Researcher: The target is the molecular chaperone DnaJ from Leptospira, possibly a single domain of it: MSPHSSLEETIRSFLETFQGGVKDSDQEISALLLEFSGLLFENPEEEKGKKIQVSDLTGFELDEFLNFYLEDMFPEDSRIRGKAKEFLKKFRKYLDKNSLLNQEQLEDWKEFFKENEIQ

The starting design is a minibinder of 91 residues: RRRRERFRRLWRRYLGGDDDDDDAGAFLEALRRELRSVDAGSSLAYAAVRRFPRSRPSVRVRRDDVPDDILDLIYEARTAAVAEARRARRR

Backbone model:
Amino acid sequence: MSPHSSLEETIRSFLETFQGGVKDSDQEISALLLEFSGLLFENPEEEKGKKIQVSDLTGFELDEFLNFYLEDMFPEDSRIRGKAKEFLKKFRKYLDKNSLLNQEQLEDWKEFFKENEIQ
Amino acid sequence: RRRRERFRRLWRRYLGGDDDDDDAGAFLEALRRELRSVDAGSSLAYAAVRRFPRSRPSVRVRRDDVPDDILDLIYEARTAAVAEARRARRR
């Protein structure tokens, strides 16, 4: 895995580690996280080829995703936030195991997990 | 109503901190002007506020000094952008 892998490439690599296949919920949340990140970070006035990095996701972006974006996209789905919490828990472990979060990001994600009661 | 206050708390924490710089007031006024110039139904409004990089303070602003009207402008812009994204997804 390249040390400069984009968020999309990192998520793809993460899902490839799943033994027995990727759950529908994890596929759904991963796609939503990428869509959210595109909406938040892509600027049509910037040149193509600028890729969203894992470093672009701080506790702030995760909080916006979990507590506002998903509620707006799926207002009648009472399970979507729980599915997202489970995905993020696994994703954080993967990122940490592969040293893909710097020290500042690790602290920031930890605070986000604590505030949202994600183990 | 409660959702909007939770949104304000999140973004106030993002935009502000414990200290401020001498030009914090001028920075906030410039941000307000920029947000007012962007069409609330435009995805560009949401992208415009992403210029607050998490690792680089451009101008420090005290958390309590971030005005509600700025936060409400941001809320309307992101809400409209998400509503448009939701409509596009259904097609």
């Amino acid at each position: 895995m390249s040390p400069h892998s984009s968020l999309e490439e990192t998520i793809r690599s993460f899902l490839e580690t799943f033994q027995g296949g990727v759950k529908d919920s994890d596929q759904e949340i991963s796609a939503l996280l990428l869509e959210f990140s595109g909406l938040l970070f892509e600027n049509p006035e910037e040149e193509k080829g600028k890729k969203i990095q894992v470093s672009d996701l701080t506790g702030f972006e995760l909080d916006e995703f979990l507590n506002f974006y998903l509620e707006d996209m799926f207002p009648e789905d009472s399970r979507i936030r729980g599915k997202a919490k489970e995905f993020l828990k696994k994703f954080r472990k993967y990122l940490d195991k592969n040293s893909l979060l710097n020290q500042e990001q690790l602290e920031d994600w930890k605070e986000f997990f604590k505030e949202n009661e994600i183990q | 109503r409660r959702r909007r206050e939770r949104f304000r708390r999140l973004w106030r924490r993002y935009l502000g901190g414990d200290d401020d710089d001498d030009d914090a007031g001028a920075f906030l006024e410039a941000l307000r002007r920029e947000l007012r110039s962007v069409d609330a139904g435009s995805s560009l409004a949401y992208a415009a506020v992403r210029r607050f990089p998490r690792s680089r303070p451009s101008v420090r602003v005290r958390r309590d000094d971030v005005p509600d009207d700025i936060l409400d402008l941001i809320y309307e812009a992101r809400t409209a952008a998400v509503a448009e994204a939701r409509r596009a997804r259904r097609r």

Where do they meet?

Modeller: On a mostly helical site, where the target's hydrophobic L39, L40, F41, F60, F68, Y69 and M73 lie among its acidic E35, E61, D63, E64, E71 and D72. The binder faces it with helices 1, 3 and 4. Structures and outcomes here are computed, not measured, with each variant judged by a prediction model's interface score.

Researcher: The first trial puts L10F into the binder's helix 1. How does it fare?

Modeller: It ranks far lower than the start. L10 nestles among the target's F60, D63, E64 and F68. A rigid ring may fit that space poorly, but the variant has no reliable pose to show it.

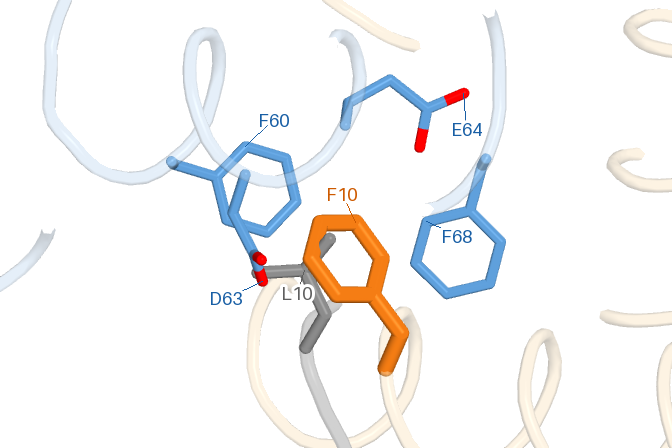
L10F beside target F60, D63, E64 and F68, with the old side chain gray, the new one orange and target residues blue. Each close-up shows one of several predicted models, with close polar atoms joined by dashes; the text goes by what most predictions agree on, which may be fewer bonds.

Researcher: What about F7V in helix 1, R54D in a loop and R86H in helix 4?

Modeller: That is a much poorer predicted binder, so the start remains the running best. Originally F7 rests on target F68, R54 grazes target D56, and R86 lies against target M73 and P75. The variant cannot be placed confidently, and no single substitution can be blamed.

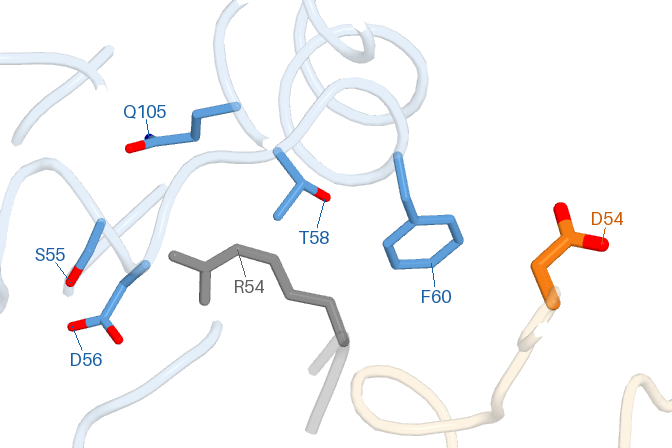
R54D near target S55, D56 and T58, with the variant laid onto the earlier design's pose.

Researcher: And L10N and Y14K in helix 1, with A85R in helix 4?

Modeller: This ranks higher and becomes the running best. N10 keeps leucine's contact with target F60, trading the rest for a hydrogen bond to target D63. K14 touches that same ring, as tyrosine does, and adds a salt bridge to target E61. Where alanine hardly reaches the target's L39 and M73, R85 lies against both and bonds to the backbone of target E35. Polar and basic groups plausibly suit this acidic surface, though the credit is shared.

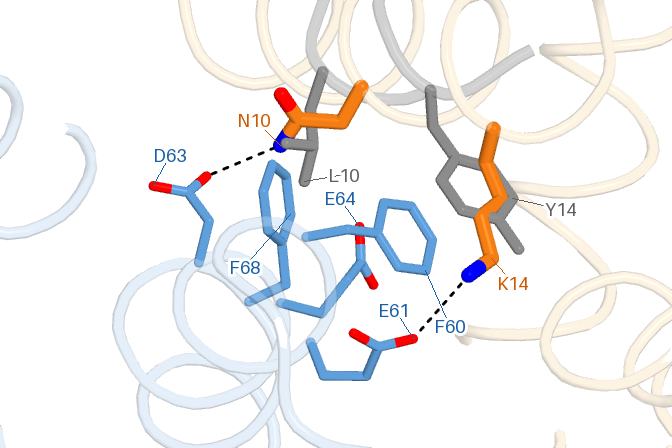
L10N and Y14K with target F60, E61, D63, E64 and F68.

Researcher: What does R78Y do in helix 4?

Modeller: It is superior by the score and is carried forward. Arginine's salt bridges to the target's E64 and D72 give way to a ring that contacts the target's E64 and F68, with hydrogen bonds to its D72 and the backbone of its F68 and Y69. Binder Y46 also gains a bond to target E64. Together these seem to outweigh the lost charge.

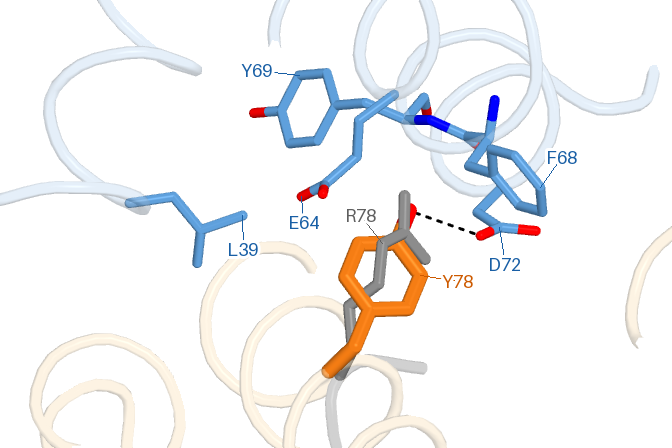
R78Y among target E64, F68, Y69 and D72.

Researcher: And Y75D, in the same helix?

Modeller: It ranks lower and is dropped. Neither side chain touches the target consistently, so direct contacts don't explain this. Binder Y78 does lose its contact with target E64, suggesting an indirect effect.

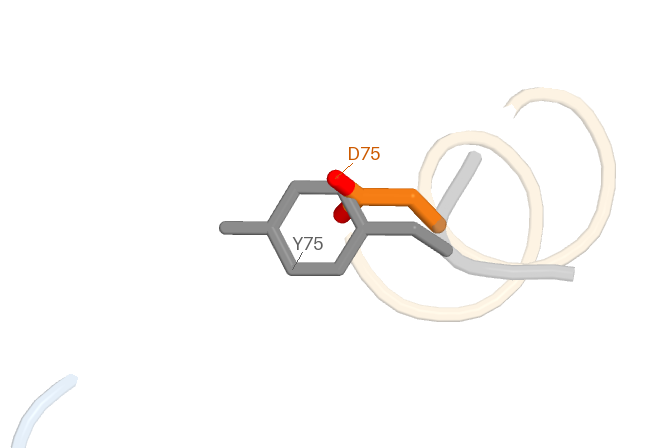
Y75D, with no target residue close enough to be drawn.

Researcher: What comes of S58D in a loop, with E84A and R85Y in helix 4?

Modeller: A better predicted binder, and all three are kept. Binder positions 58 and 84 have no lasting target contact before or after. Y85 gives up arginine's salt bridge to target E42 and contact with target M73, stays against the target's E35 and L39, and moves its backbone hydrogen bond from the former to the latter. Binder Y46 now reaches target L39 too. The ring may suit that hydrophobic patch, but its effect isn't isolated.

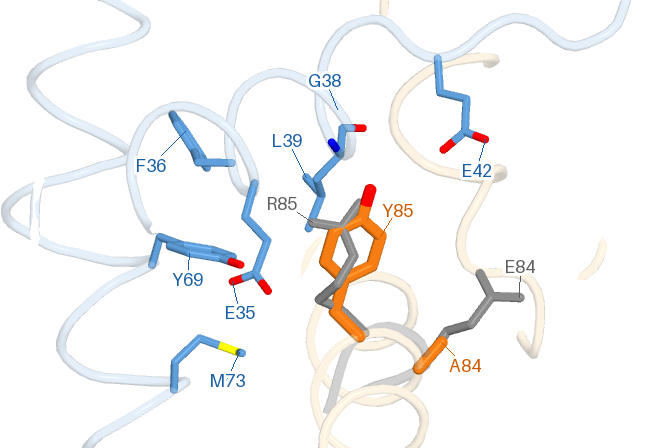
R85Y and E84A, with target E35, L39, E42 and M73.

Researcher: Next, W11F and K14R in helix 1, with L44K in helix 3?

Modeller: By the model, that is far less likely to bind. W11 leans on target F60 and hydrogen-bonds to target E64; phenylalanine, smaller and lacking the indole NH, holds neither. R14 adds a salt bridge to target E61, while K44 keeps target P44 but loses target E42. Losing tryptophan is a plausible cause, though unproven.

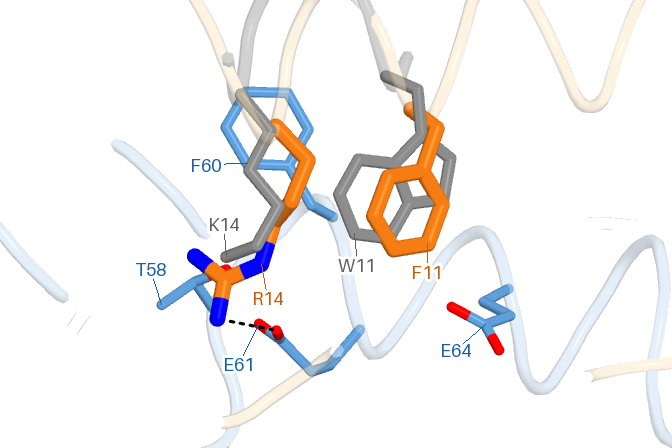
K14R and W11F beside target T58, F60, E61 and E64.

Researcher: How about N10R and K14R, with R50Y in helix 3?

Modeller: It ranks about level, so the running best stands. R10 forms salt bridges with the target's D63 and E64, and R14 with its E61. Y50 retains arginine's contacts with the target's L40 and F41, adds its F60, and meets its E61 through a hydrogen bond instead of a salt bridge. Meanwhile binder R6 and R13 let go of target N116 and E115, respectively, so gains and losses may cancel.

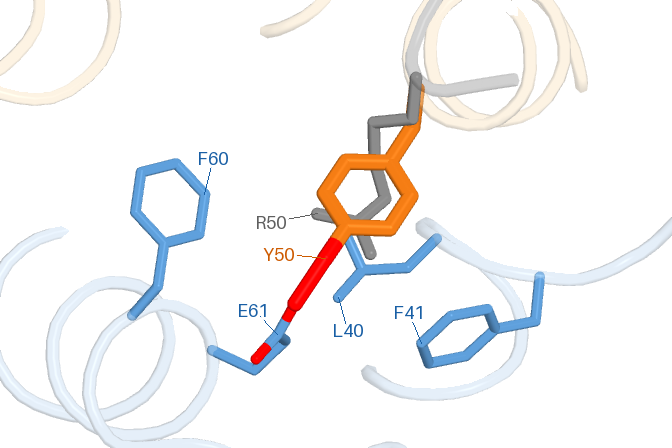
R50Y with target L40, F41, F60 and E61.

Researcher: And R9H, R50F and R89T, across helices 1, 3 and 4?

Modeller: The combination is inferior by the score. H9 loses a salt bridge to target E115, and T89 one to target E35. F50 sits against the target's L40 and F60 but cannot replace arginine's bonds to its E61 and L40 backbone. Each removes a charge pairing, which may be the cost.

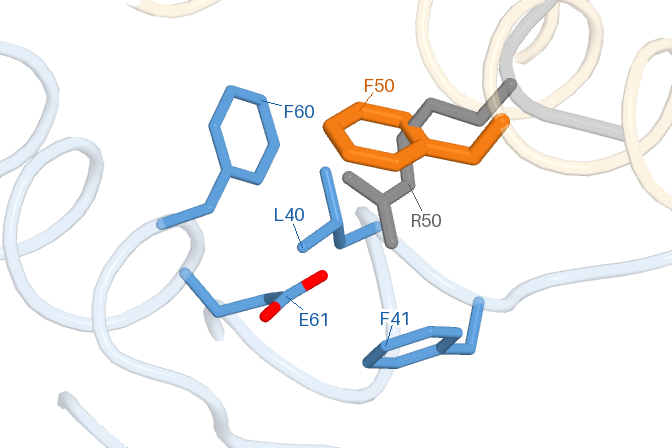
R50F with target L40, F41, F60 and E61.

Researcher: What happens with R50M and R51A in helix 3, plus V82P in helix 4?

Modeller: The design ranks far lower. M50 makes only nonpolar contacts, with the target's L40 and F60, and A51 loses arginine's hold on the target's E42 backbone and N43. P82 still touches target M73, but proline lacks the backbone NH a helix relies on. Helix strain and lost polar bonds could both contribute.

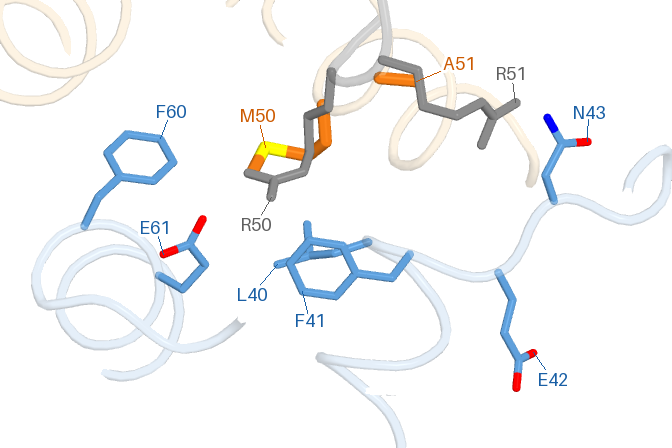
R50M and R51A near target L40, F41, E42, N43, F60 and E61.

Researcher: Take R6N, R50Q and Y85H, one in each contacting helix.

Modeller: That gives a poorer predicted binder. N6 stays on target F68 but loses arginine's links to the target's D63 and N116. Q50 retains only target L40. H85 exchanges the bond to target L39's backbone for one to target Y69. Again, fewer salt bridges may matter.

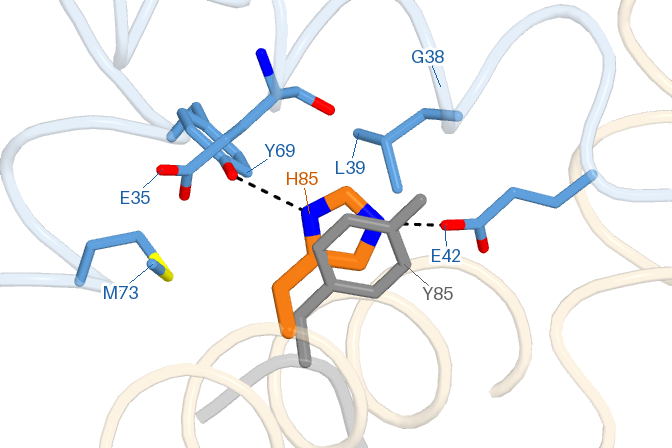
Y85H among target E35, L39, Y69 and M73.

Researcher: What about F7R alone, in helix 1?

Modeller: It is far inferior by the score. Arginine still touches target F68 and even adds a salt bridge to target E64, but the binder's L44, Y46 and A47 each lose a contact. I infer that the phenylalanine ring on target F68 seats the binder in a way a flexible, charged chain cannot.

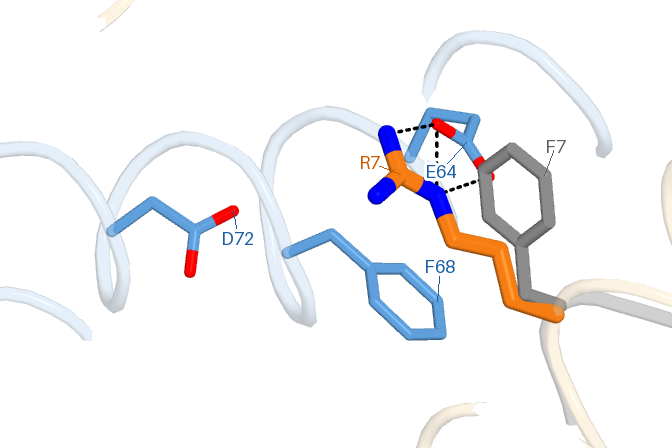
F7R beside target E64, F68 and D72.

Researcher: And K14R and L44K, this time with S37D in helix 2?

Modeller: The model finds it less likely to bind. R14 again pairs with target E61, and binder position 37 makes no stable contact either way. K44 trades leucine's fit against the target's E42 and P44 for a salt bridge to its E45, while binder Y46 and A47 slip off the target's L39 and F41. New charge pairs apparently don't repay the lost packing.

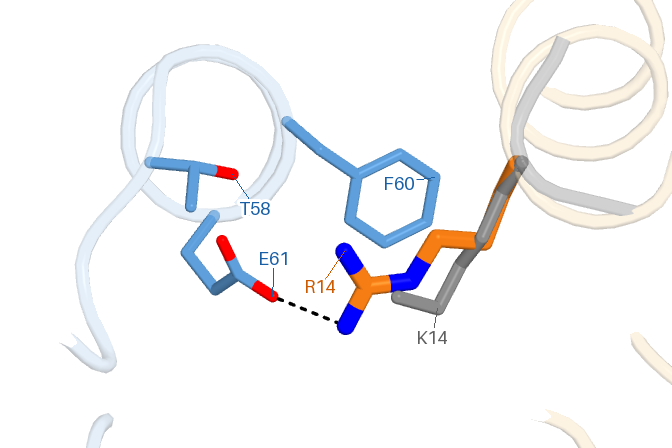
K14R beside target T58, F60 and E61.

Researcher: What of R50Y and R51Q in helix 3, with Y78R in helix 4?

Modeller: This ranks higher and is the new running best. Y50 spans the target's L40, F41 and F60 and hydrogen-bonds to its E61, pairing a broad ring with a polar tip. Q51 keeps arginine's bond to the backbone of target E42 and adds one to that of target L40. R78 gives up tyrosine's backbone bonds and restores salt bridges to the target's E64 and D72, while binder Y46 gains the target's F36 and Y69. Since R78Y ranks higher on its own in the earlier trial, the reversal isn't necessarily what helps.

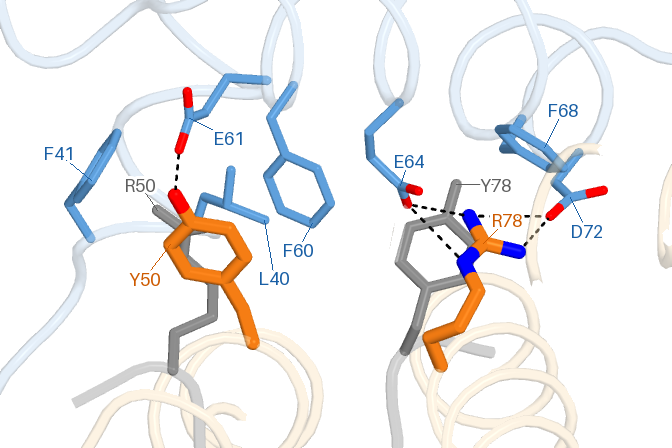
R50Y and Y78R with target L40, F41, F60, E61, E64, F68 and D72.

Researcher: Then L44H and Y50T in helix 3, with R86E in helix 4?

Modeller: It is a far poorer predicted binder. The short T50 only brushes target L40, giving up tyrosine's wide footprint. H44 keeps target P44 but loses target E42. E86 still touches target M73, though it brings negative charge toward an acidic site. The missing ring is the most visible loss, but any of the three may contribute.

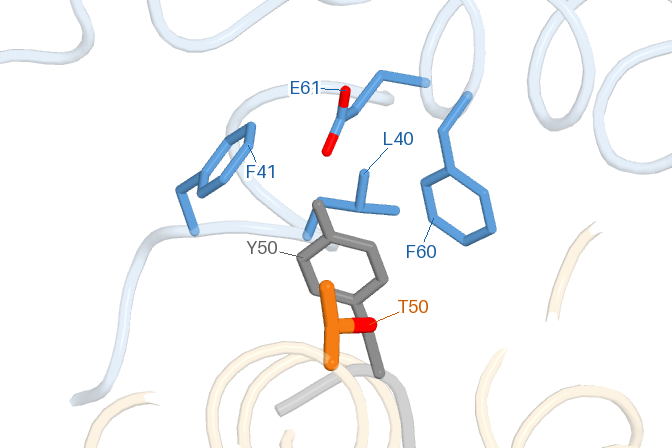
Y50T with target L40, F41, F60 and E61.

Researcher: And R3K, in helix 1?

Modeller: The ranking is essentially unchanged, and R3 stays. Lysine preserves the contact with target F68 and the salt bridges to the target's E71 and D72. It loses the hydrogen bond to target N67's backbone, which therefore seems dispensable.

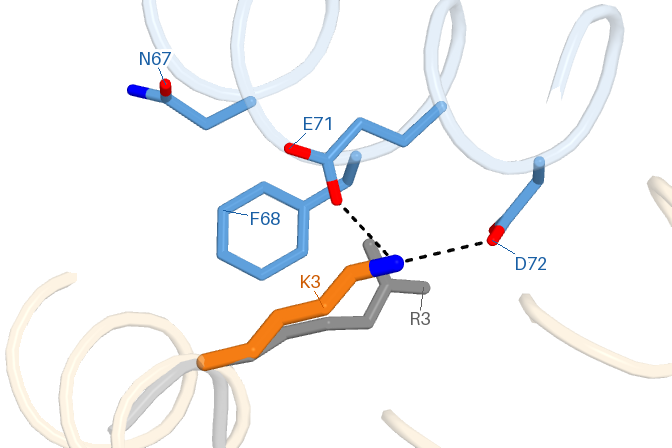
R3K beside target N67, F68, E71 and D72.

Researcher: Which design is best overall?

Modeller: The one carrying L10N, Y14K, R50Y, R51Q, S58D, E84A and A85Y. It ranks far higher than the start and has a confidently predicted interface: RRRRERFRRNWRRKLGGDDDDDDAGAFLEALRRELRSVDAGSSLAYAAVYQFPRSRPDVRVRRDDVPDDILDLIYEARTAAVAAYRRARRR

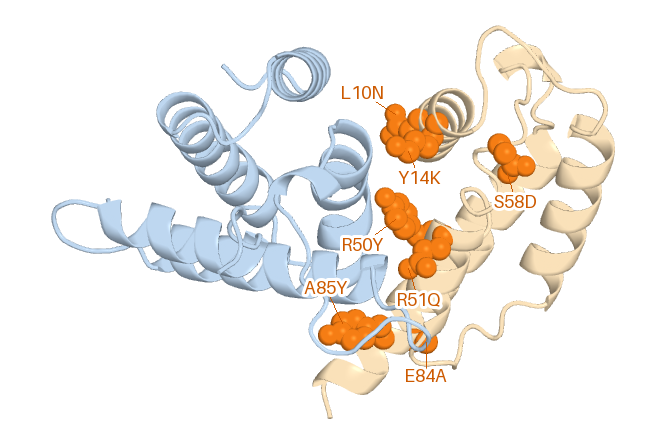
The final complex, with the target pale blue, the binder pale orange and side chains that differ from the start as orange spheres.

Researcher: So what does this target want from a binder?

Modeller: The predictions favor aromatic rings over its hydrophobic residues: binder F7 on target F68, W11 on target F60, Y46 and Y85 around target L39, and Y50 across the target's L40, F41 and F60. Each of those tyrosines also hydrogen-bonds to a target glutamate.

Around them, the predictions favor basic and polar side chains: arginine or lysine at binder position 3 for the target's E71 and D72, R6 and N10 for its D63, R9 and R13 for its E115, R89 for its E35, and Q51 for its backbone. Binder position 78 can engage the target's E64 and D72 with tyrosine or arginine. Many of these preferences rest on grouped substitutions or contacts alone, so they are tentative.

Single substitutions argue against phenylalanine at binder position 10, arginine at 7 and aspartate at 75. Grouped ones caution against shrinking W11 or Y50, replacing L44, or putting proline in helix 4. An extra salt bridge is not expected to help when it costs hydrophobic packing.